The starting design was a helical minibinder of 82 residues, set against a DUF2188 domain-containing protein from Methylobacterium.

Target sequence: MEASDLKDHPPFRVITFRDGQEVISEDVETEVAARTRFASAIDLCQSRDAAHSHRVELHSGGETIETWPQSGA

Starting binder: MSAKEALKFVKSERFKKIIRKLIKKYKRMKDELGIDEDEVVEIIVANVAGQVRRNPDAEYTENDLIEFAARALRLYIALEAQ

Co-folded model of the target and the binder:
């Protein structure tokens, strides 16, 4: 199974966790908007210096396709 | 409006006043938020500007930018509330 068989598709979600608990979830209609929201959530967490306690996930079709922070999680 | 026009608008005093109204609405609903209003306004402005810069070929309405601010503020409050 390669990436070409797992196309990014709706529903998209951007989920922010604090200490392993979901604190906010946003449903997003398009991939472009979802990736923008994902980056926006990361920027907010970084501006609060919250990377040590927070995680942001981008979901596509119910699967996590991106996670921040990428390493050290 | 273009991304350049949107960047100008999101830094305007008019947009910042809209954000302050949103903050007051949330503070009224969440009494325990120890938020410096001026600091939050600047954080939200920077965040919305970042969203615009990530999509430089897109077009925006004022309502789009206000919605970006409202969503960013909601996330900010969730981060601070816990």
């Amino acid at each position: 199974m390669e990436a070409s068989d797992l196309k990014d598709h709706p529903p998209f979600r951007v989920i922010t966790f604090r200490d392993g608990q979901e604190v906010i979830s946003e449903d997003v209609e398009t991939e472009v908007a979802a990736r923008t929201r994902f980056a926006s959530a990361i920027d907010l967490c970084q501006s609060r210096d919250a990377a040590h306690s927070h995680r942001v996930e981008l979901h596509s079709g119910g699967e996590t396709i991106e996670t921040w922070p990428q390493s050290g999680a | 409006m273009s991304a350049k026009e949107a960047l100008k608008f999101v830094k305007s005093e008019r947009f910042k006043k809209i954000i302050r109204k949103l903050i007051k609405k949330y503070k009224r609903m969440k009494d325990e938020l120890g938020i410096d209003e001026d600091e939050v306004v600047e954080i939200i402005v920077a965040n919305v500007a970042g969203q615009v810069r990530r999509n430089p070929d897109a077009e925006y309405t004022e309502n789009d930018l206000i919605e970006f601010a409202a969503r960013a503020l909601r996330l900010y409050i969730a981060l601070e509330a816990q």

All structures and effects on binding described here were computed, not measured.

The binder met the target mainly through two helices. On its fourth helix, Asn47 and Gln51 hydrogen-bonded to target Ser40, while Arg54 formed a salt bridge with target Asp43. Its fifth helix laid Leu75, Ala78 and Leu79 across a largely nonpolar patch where a target helix, carrying Ala41, Leu44 and Cys45, met strands carrying Thr16, Ile24 and His54. Binder Glu39, Tyr76 and Glu80 gathered around target Arg48. Every mutation below was made in the binder.

## Design 1: Leu79 to Ile

Leu79, which touched target Leu44, Cys45 and His54 and hydrogen-bonded through its backbone to target Arg18, became Ile. The modelled interaction got stronger, making this the running best. Ile79 kept the side-chain contacts and reached target Arg48, though the backbone bond was lost. Its branch closer to the backbone may have fitted the patch better.

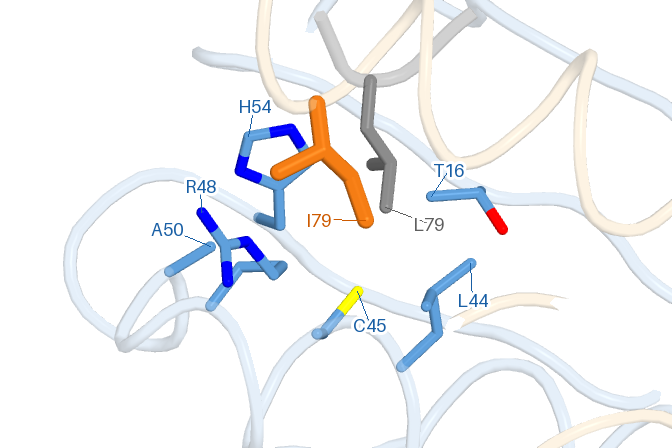
Leu79 to Ile, with the old side chain gray, the new one orange, and target residues including Leu44, Cys45 and His54 blue. The close-ups each come from a single predicted structure, whose polar contacts are dashed; some don't hold up in repeat predictions, and the text doesn't count them.

## Design 2: Leu75 to Gly and Glu80 to Val

Leu75, lying against target Thr16, Ile24, Ala41 and Leu44, became Gly, and Glu80, salt-bridged to target Arg48, became Val. Together they strengthened the modelled interaction, and both were carried forward. Gly75 only grazed target Ile24 and Leu44, while Val80 rested against Arg48. Elsewhere, binder Ile43 met target Ser47, and binder Arg54 lost its salt bridge. The contacts do not readily explain the gain, and neither mutation can be credited alone.

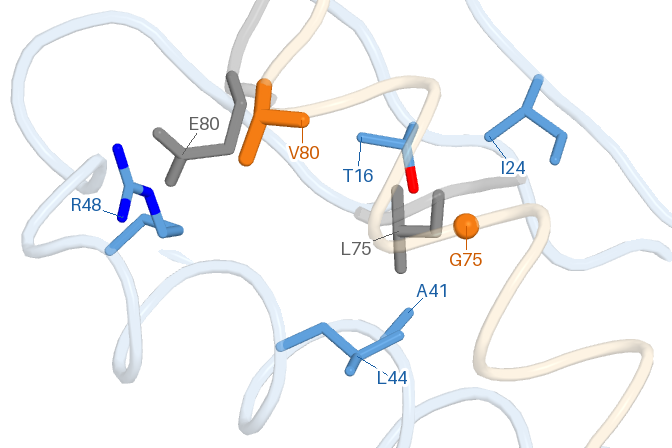
Leu75 to Gly and Glu80 to Val, with target Thr16, Ile24, Ala41, Leu44 and Arg48.

## Design 3: Tyr76 to Asn

Tyr76, on the fifth helix and now in contact with target Leu44 and Arg48, was changed to Asn. The modelled interaction became far weaker, so Tyr stayed. The binder could no longer be placed reliably on the target. A short, polar amide probably could not cover the leucine and the arginine's nonpolar stem as the ring had.

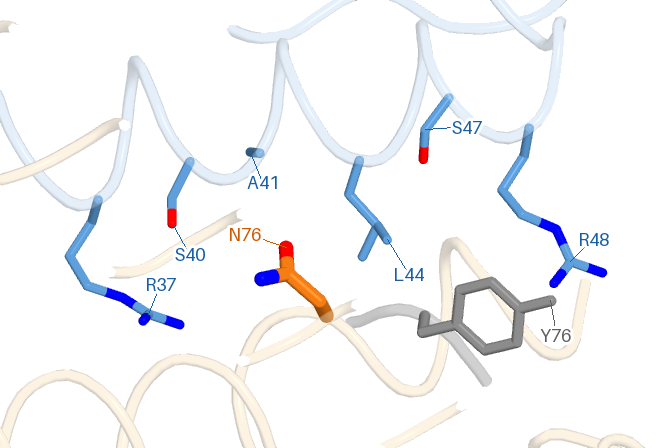
Tyr76 to Asn, with target residues including Leu44, Ser47 and Arg48.

## Design 4: Lys25 to Arg

Arg replaced Lys25, a second-helix residue with no lasting target contact. The modelled interaction was essentially unchanged, and the mutation was not kept. Arg preserved the charge and likewise stayed off the target.

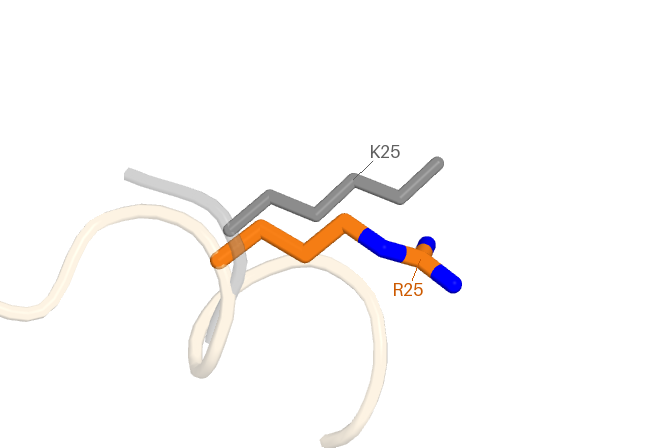
Lys25 to Arg, with no target residue near enough to draw.

## Design 5: Gly75 to Val

Gly75, which only brushed target Ile24 and Leu44, was mutated to Val. A stronger modelled interaction made this the new running best. Val75 settled against target Ala41 and Leu44, probably filling nonpolar space that glycine had left open. Replacing a flexible glycine may also have steadied the helix.

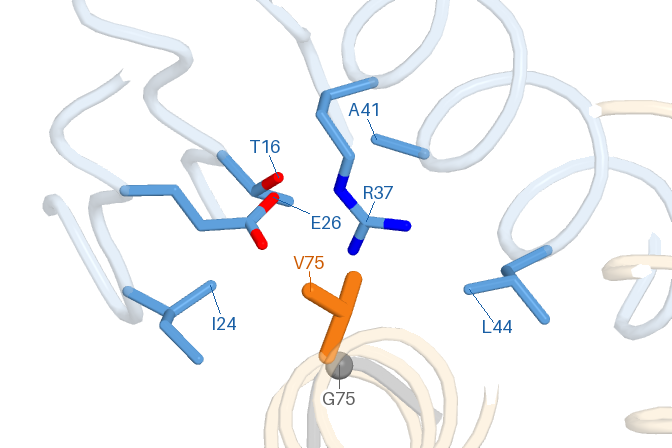
Gly75 to Val, with target residues including Ile24, Ala41 and Leu44.

## Design 6: Tyr76 to Asn

With Val75 in place, Tyr76 was again changed to Asn. Here the tyrosine lay against target Leu44 and Arg48 and also hydrogen-bonded to Arg48. The modelled interaction weakened, and Tyr was retained. Asn76 hardly reached either residue, although binder Ile43 gained contact with target Arg48. Both backgrounds suggested that this position benefited from tyrosine's reach and broad surface.

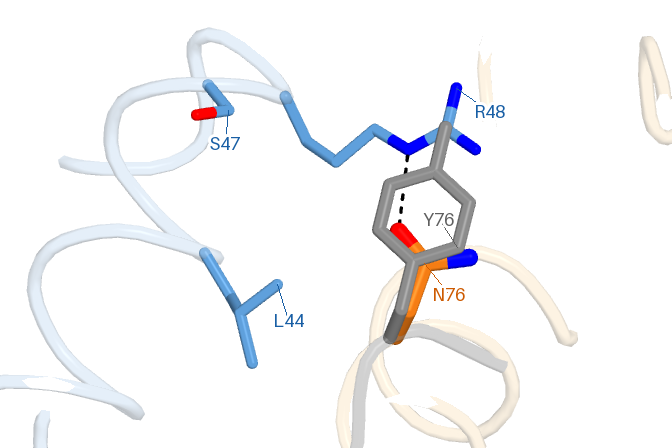
Tyr76 to Asn, beside target Leu44, Ser47 and Arg48.

## Design 7: Lys8 to Arg

On the first helix, Lys8 had no regular partner on the target and was exchanged for Arg. The modelled interaction held level, leaving the running best as it was. Arg8 found no partner either.

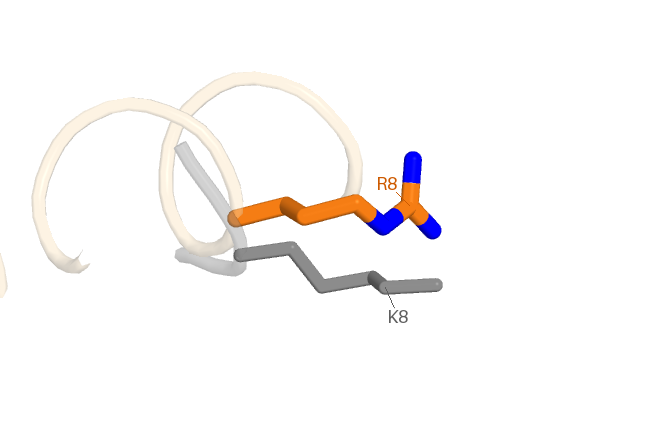
Lys8 to Arg, with no target residue within drawing range.

## Design 8: Lys24 to Arg and Ile79 to Leu

Lys24, outside the interface on the second helix, became Arg, while Ile79, touching target Leu44, Cys45 and His54, returned to Leu. The pair gave a weaker modelled interaction and was dropped. Leu79 regained the backbone bond to target Arg18 but lost His54, and Arg24 made no lasting contact. Position 79 was the likelier cause, since the first design had isolated a preference for Ile.

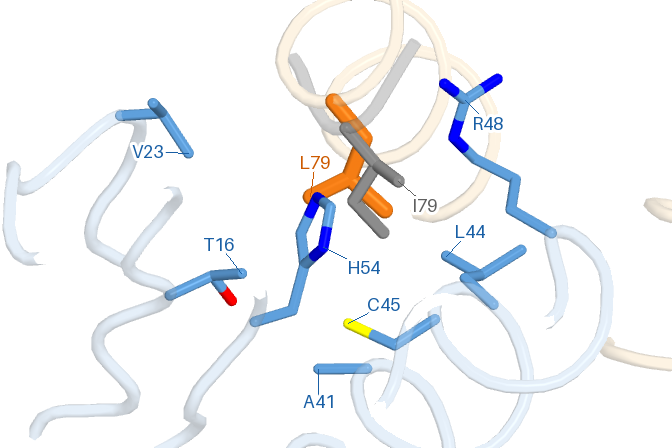
Ile79 to Leu, with target residues including Leu44, Cys45 and His54.

## Design 9: Ala58 to Leu

Ala58, in a loop and without stable target contact, was enlarged to Leu. This made little difference to the modelled interaction, and Ala stayed. The added nonpolar surface did not engage the target.

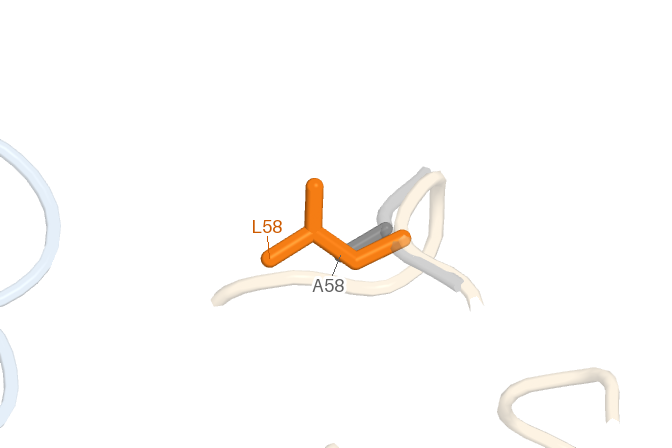
Ala58 to Leu, with no target residue close enough to show.

## Design 10: Ala78 to Val

Val replaced Ala78, which sat on the fifth helix against the target's strand residues Val23 and Ile24. The modelled interaction got weaker, so the mutation was set aside. Val78 kept those contacts and added a backbone hydrogen bond to target Arg18, which leaves the loss unexplained. Valine's greater bulk or lower helix preference may have mattered here.

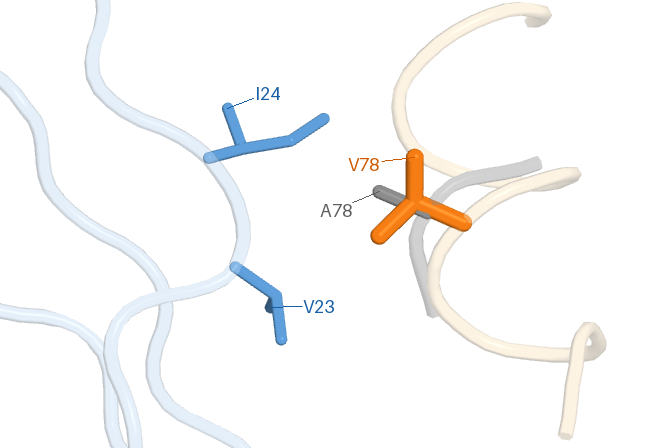
Ala78 to Val, next to target Val23 and Ile24.

## Design 11: Asn47 to Tyr and Val75 to Tyr

Asn47 and Val75 both became Tyr. Asn47 had touched target Leu44 and hydrogen-bonded to the backbone and side chain of Ser40, while Val75 had covered target Ala41 and Leu44. The modelled interaction weakened sharply, and neither mutation was kept. No dependable arrangement of the complex emerged. Large rings may have crowded the target helix or broken the Ser40 bonds, but their effects could not be separated.

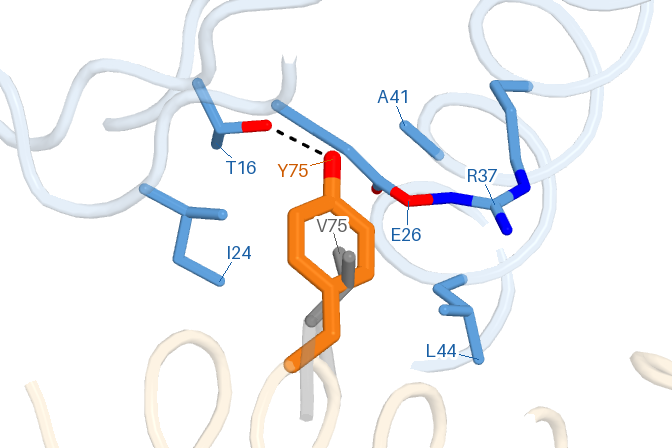
Val75 to Tyr, with target residues including Ile24, Ala41 and Leu44.

## Design 12: Phe9 to Tyr and Ile79 to Leu

Phe9, a first-helix residue outside the interface, became Tyr, and Ile79, against target Leu44, Cys45 and His54, became Leu. The result was a far weaker modelled interaction, and the running best stood. Leu79 traded target His54 for Arg48, while Tyr9 stayed off the target. The contacts do not account for so large a loss. The new hydroxyl might have disturbed the binder's own packing, but it was never tested alone.

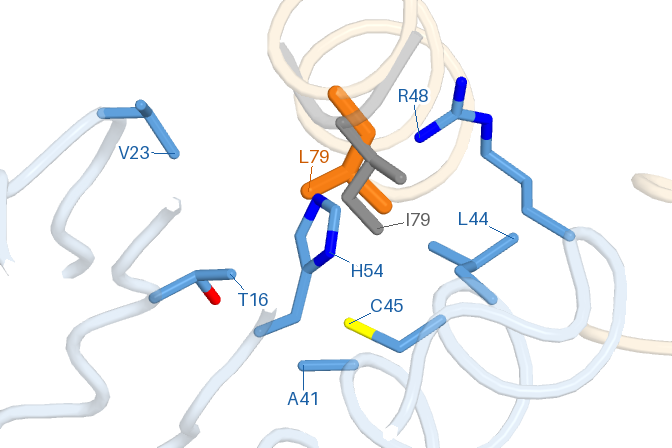
Ile79 to Leu, with target residues including Leu44, Cys45, Arg48 and His54.

## Design 13: Asn63 to Ala

Asn63, on the fifth helix but with no consistent target contact, was trimmed to Ala. The modelled interaction stayed about the same, and Asn was retained. Ala63 also lay outside the interface.

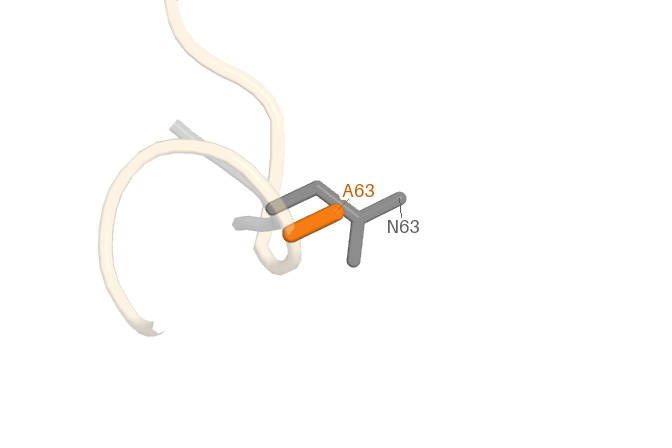
Asn63 to Ala, with no target residue near enough to appear.

## Design 14: Arg54 to Pro and Ile79 to Arg

Pro replaced Arg54, which touched target Ala39 and in the running best again paired with Asp43. Alongside it, Arg replaced Ile79 at target Leu44, Cys45 and His54. The modelled interaction became much weaker, and both mutations were discarded. The binder's placement was uncertain. Proline cannot form the salt bridge and tends to disrupt helices, while arginine brought charge to a largely nonpolar site, so either could have been responsible.

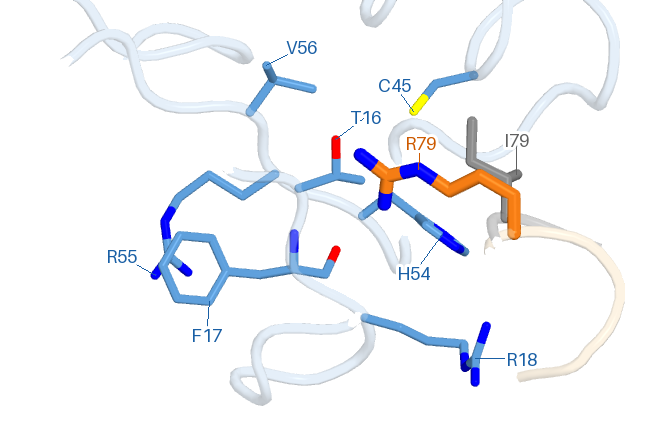
Ile79 to Arg, laid onto the earlier design's pose, with target residues including Arg18, Cys45 and His54.

## Design 15: Val80 to Tyr

Val80, resting against target Arg48 at the end of the fifth helix, was changed to Tyr. This weakened the modelled interaction, so Val remained. Tyr80 touched target Arg48 and Ala50 and hydrogen-bonded to the backbone of Leu44, Cys45 and Arg48. These richer contacts do not explain the result, a reminder that added hydrogen bonds need not improve a prediction.

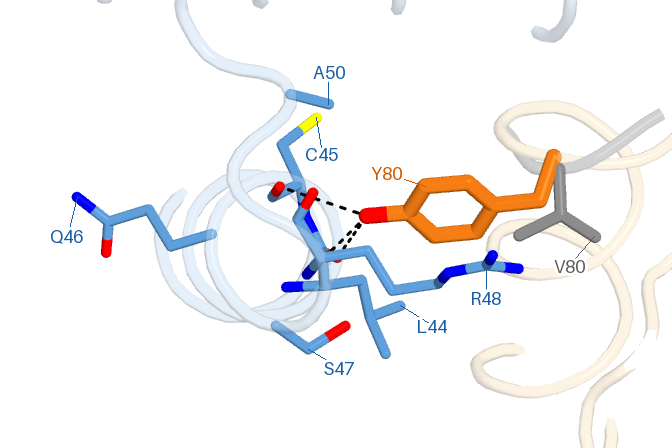
Val80 to Tyr, with target residues including Leu44, Cys45, Arg48 and Ala50.

## Design 16: Ala72 to Val and Ile79 to Arg

On the fifth helix, Ala72, which skimmed target Leu44, became Val, and Ile79, at target Leu44, Cys45 and His54, became Arg. A much weaker modelled interaction followed, and the pair was not kept. The complex had no reliable predicted geometry. Both designs carrying Arg79 fared this way, suggesting that the patch disfavored a long, charged side chain, though neither isolated it.

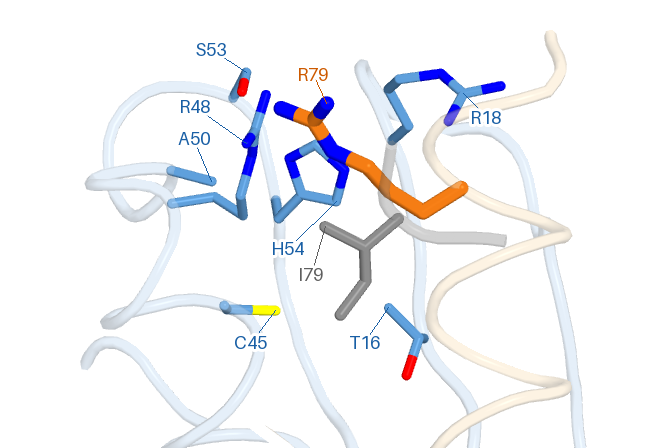
Ile79 to Arg, overlaid on the earlier design's pose, with target residues including Arg18, Cys45, Arg48 and His54.

## Design 17: Phe68 to Trp

Phe68, a fifth-helix residue in faint contact with target Arg37, was enlarged to Trp. The modelled interaction came out weaker, and Phe stayed. Trp68 lay more fully against that arginine, usually a favorable pairing, so the contacts offer no clear reason.

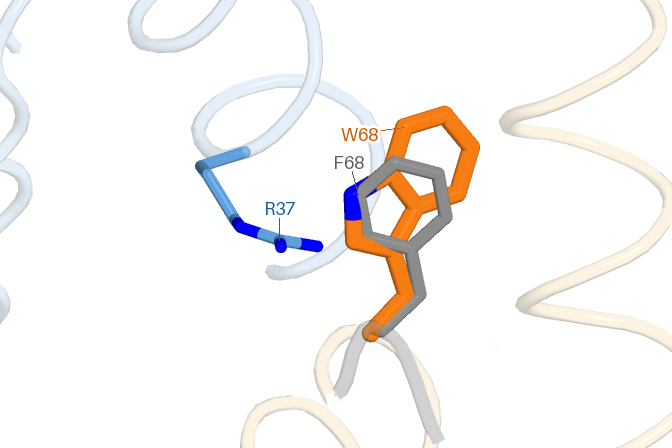
Phe68 to Trp, beside target Arg37.

## Design 18: Ala81 to Trp

Ala81, in the binder's tail and just reaching target Arg18, became Trp. The modelled interaction hardly moved, and the mutation was not adopted. Trp81 made a backbone hydrogen bond to target Arg18, and binder Arg54 gained contact with target Thr36, without evident benefit.

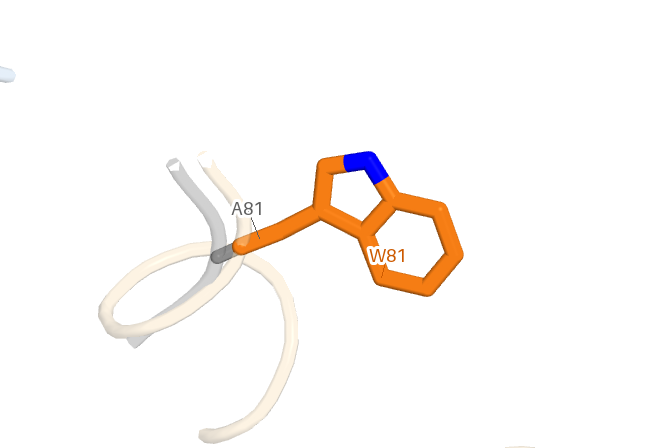
Ala81 to Trp, with no target residue close enough to be drawn.

## The best design and what the target favors

Design 5 was the best overall, with a modelled interaction far stronger than at the start and a confidently predicted interface. Its net mutations were Leu75 to Val, Leu79 to Ile and Glu80 to Val.

Final binder: MSAKEALKFVKSERFKKIIRKLIKKYKRMKDELGIDEDEVVEIIVANVAGQVRRNPDAEYTENDLIEFAARALRVYIAIVAQ

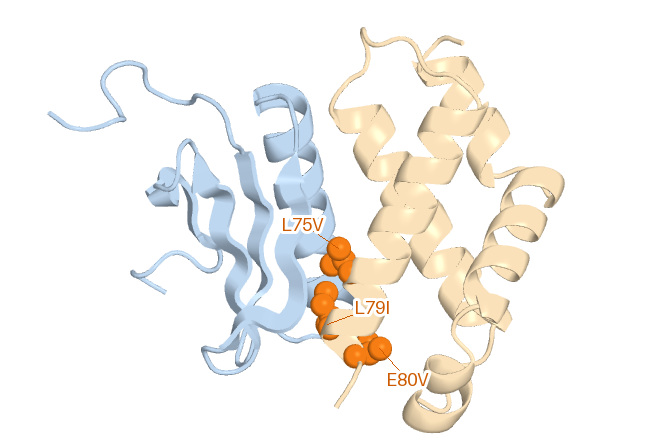
The final complex, with the target pale blue, the binder pale orange and side chains that differ from the start as orange spheres.

The predictions favor a nonpolar face on the binder's fifth helix, centered on target Leu44. They prefer Val over Gly at 75, Tyr over Asn at 76, Ala over Val at 78, Ile over Leu at 79 and Val over Tyr at 80. Beside that face, the best model keeps polar links from binder Asn47 and Gln51 to target Ser40, binder Asn55 to target Thr36, and binder Arg54 to target Asp43, although none was tested alone.

They argue against extra bulk at binder positions 68, 78 and 80, and against losing the ring at 76. On the less certain evidence of paired mutations, they also discourage Arg at 79, Pro at 54 and Tyr at 9, 47 or 75. Single mutations outside the interface changed little. What the predictions favor for this target is compact nonpolar side chains around Tyr76, flanked by polar partners for the target helix.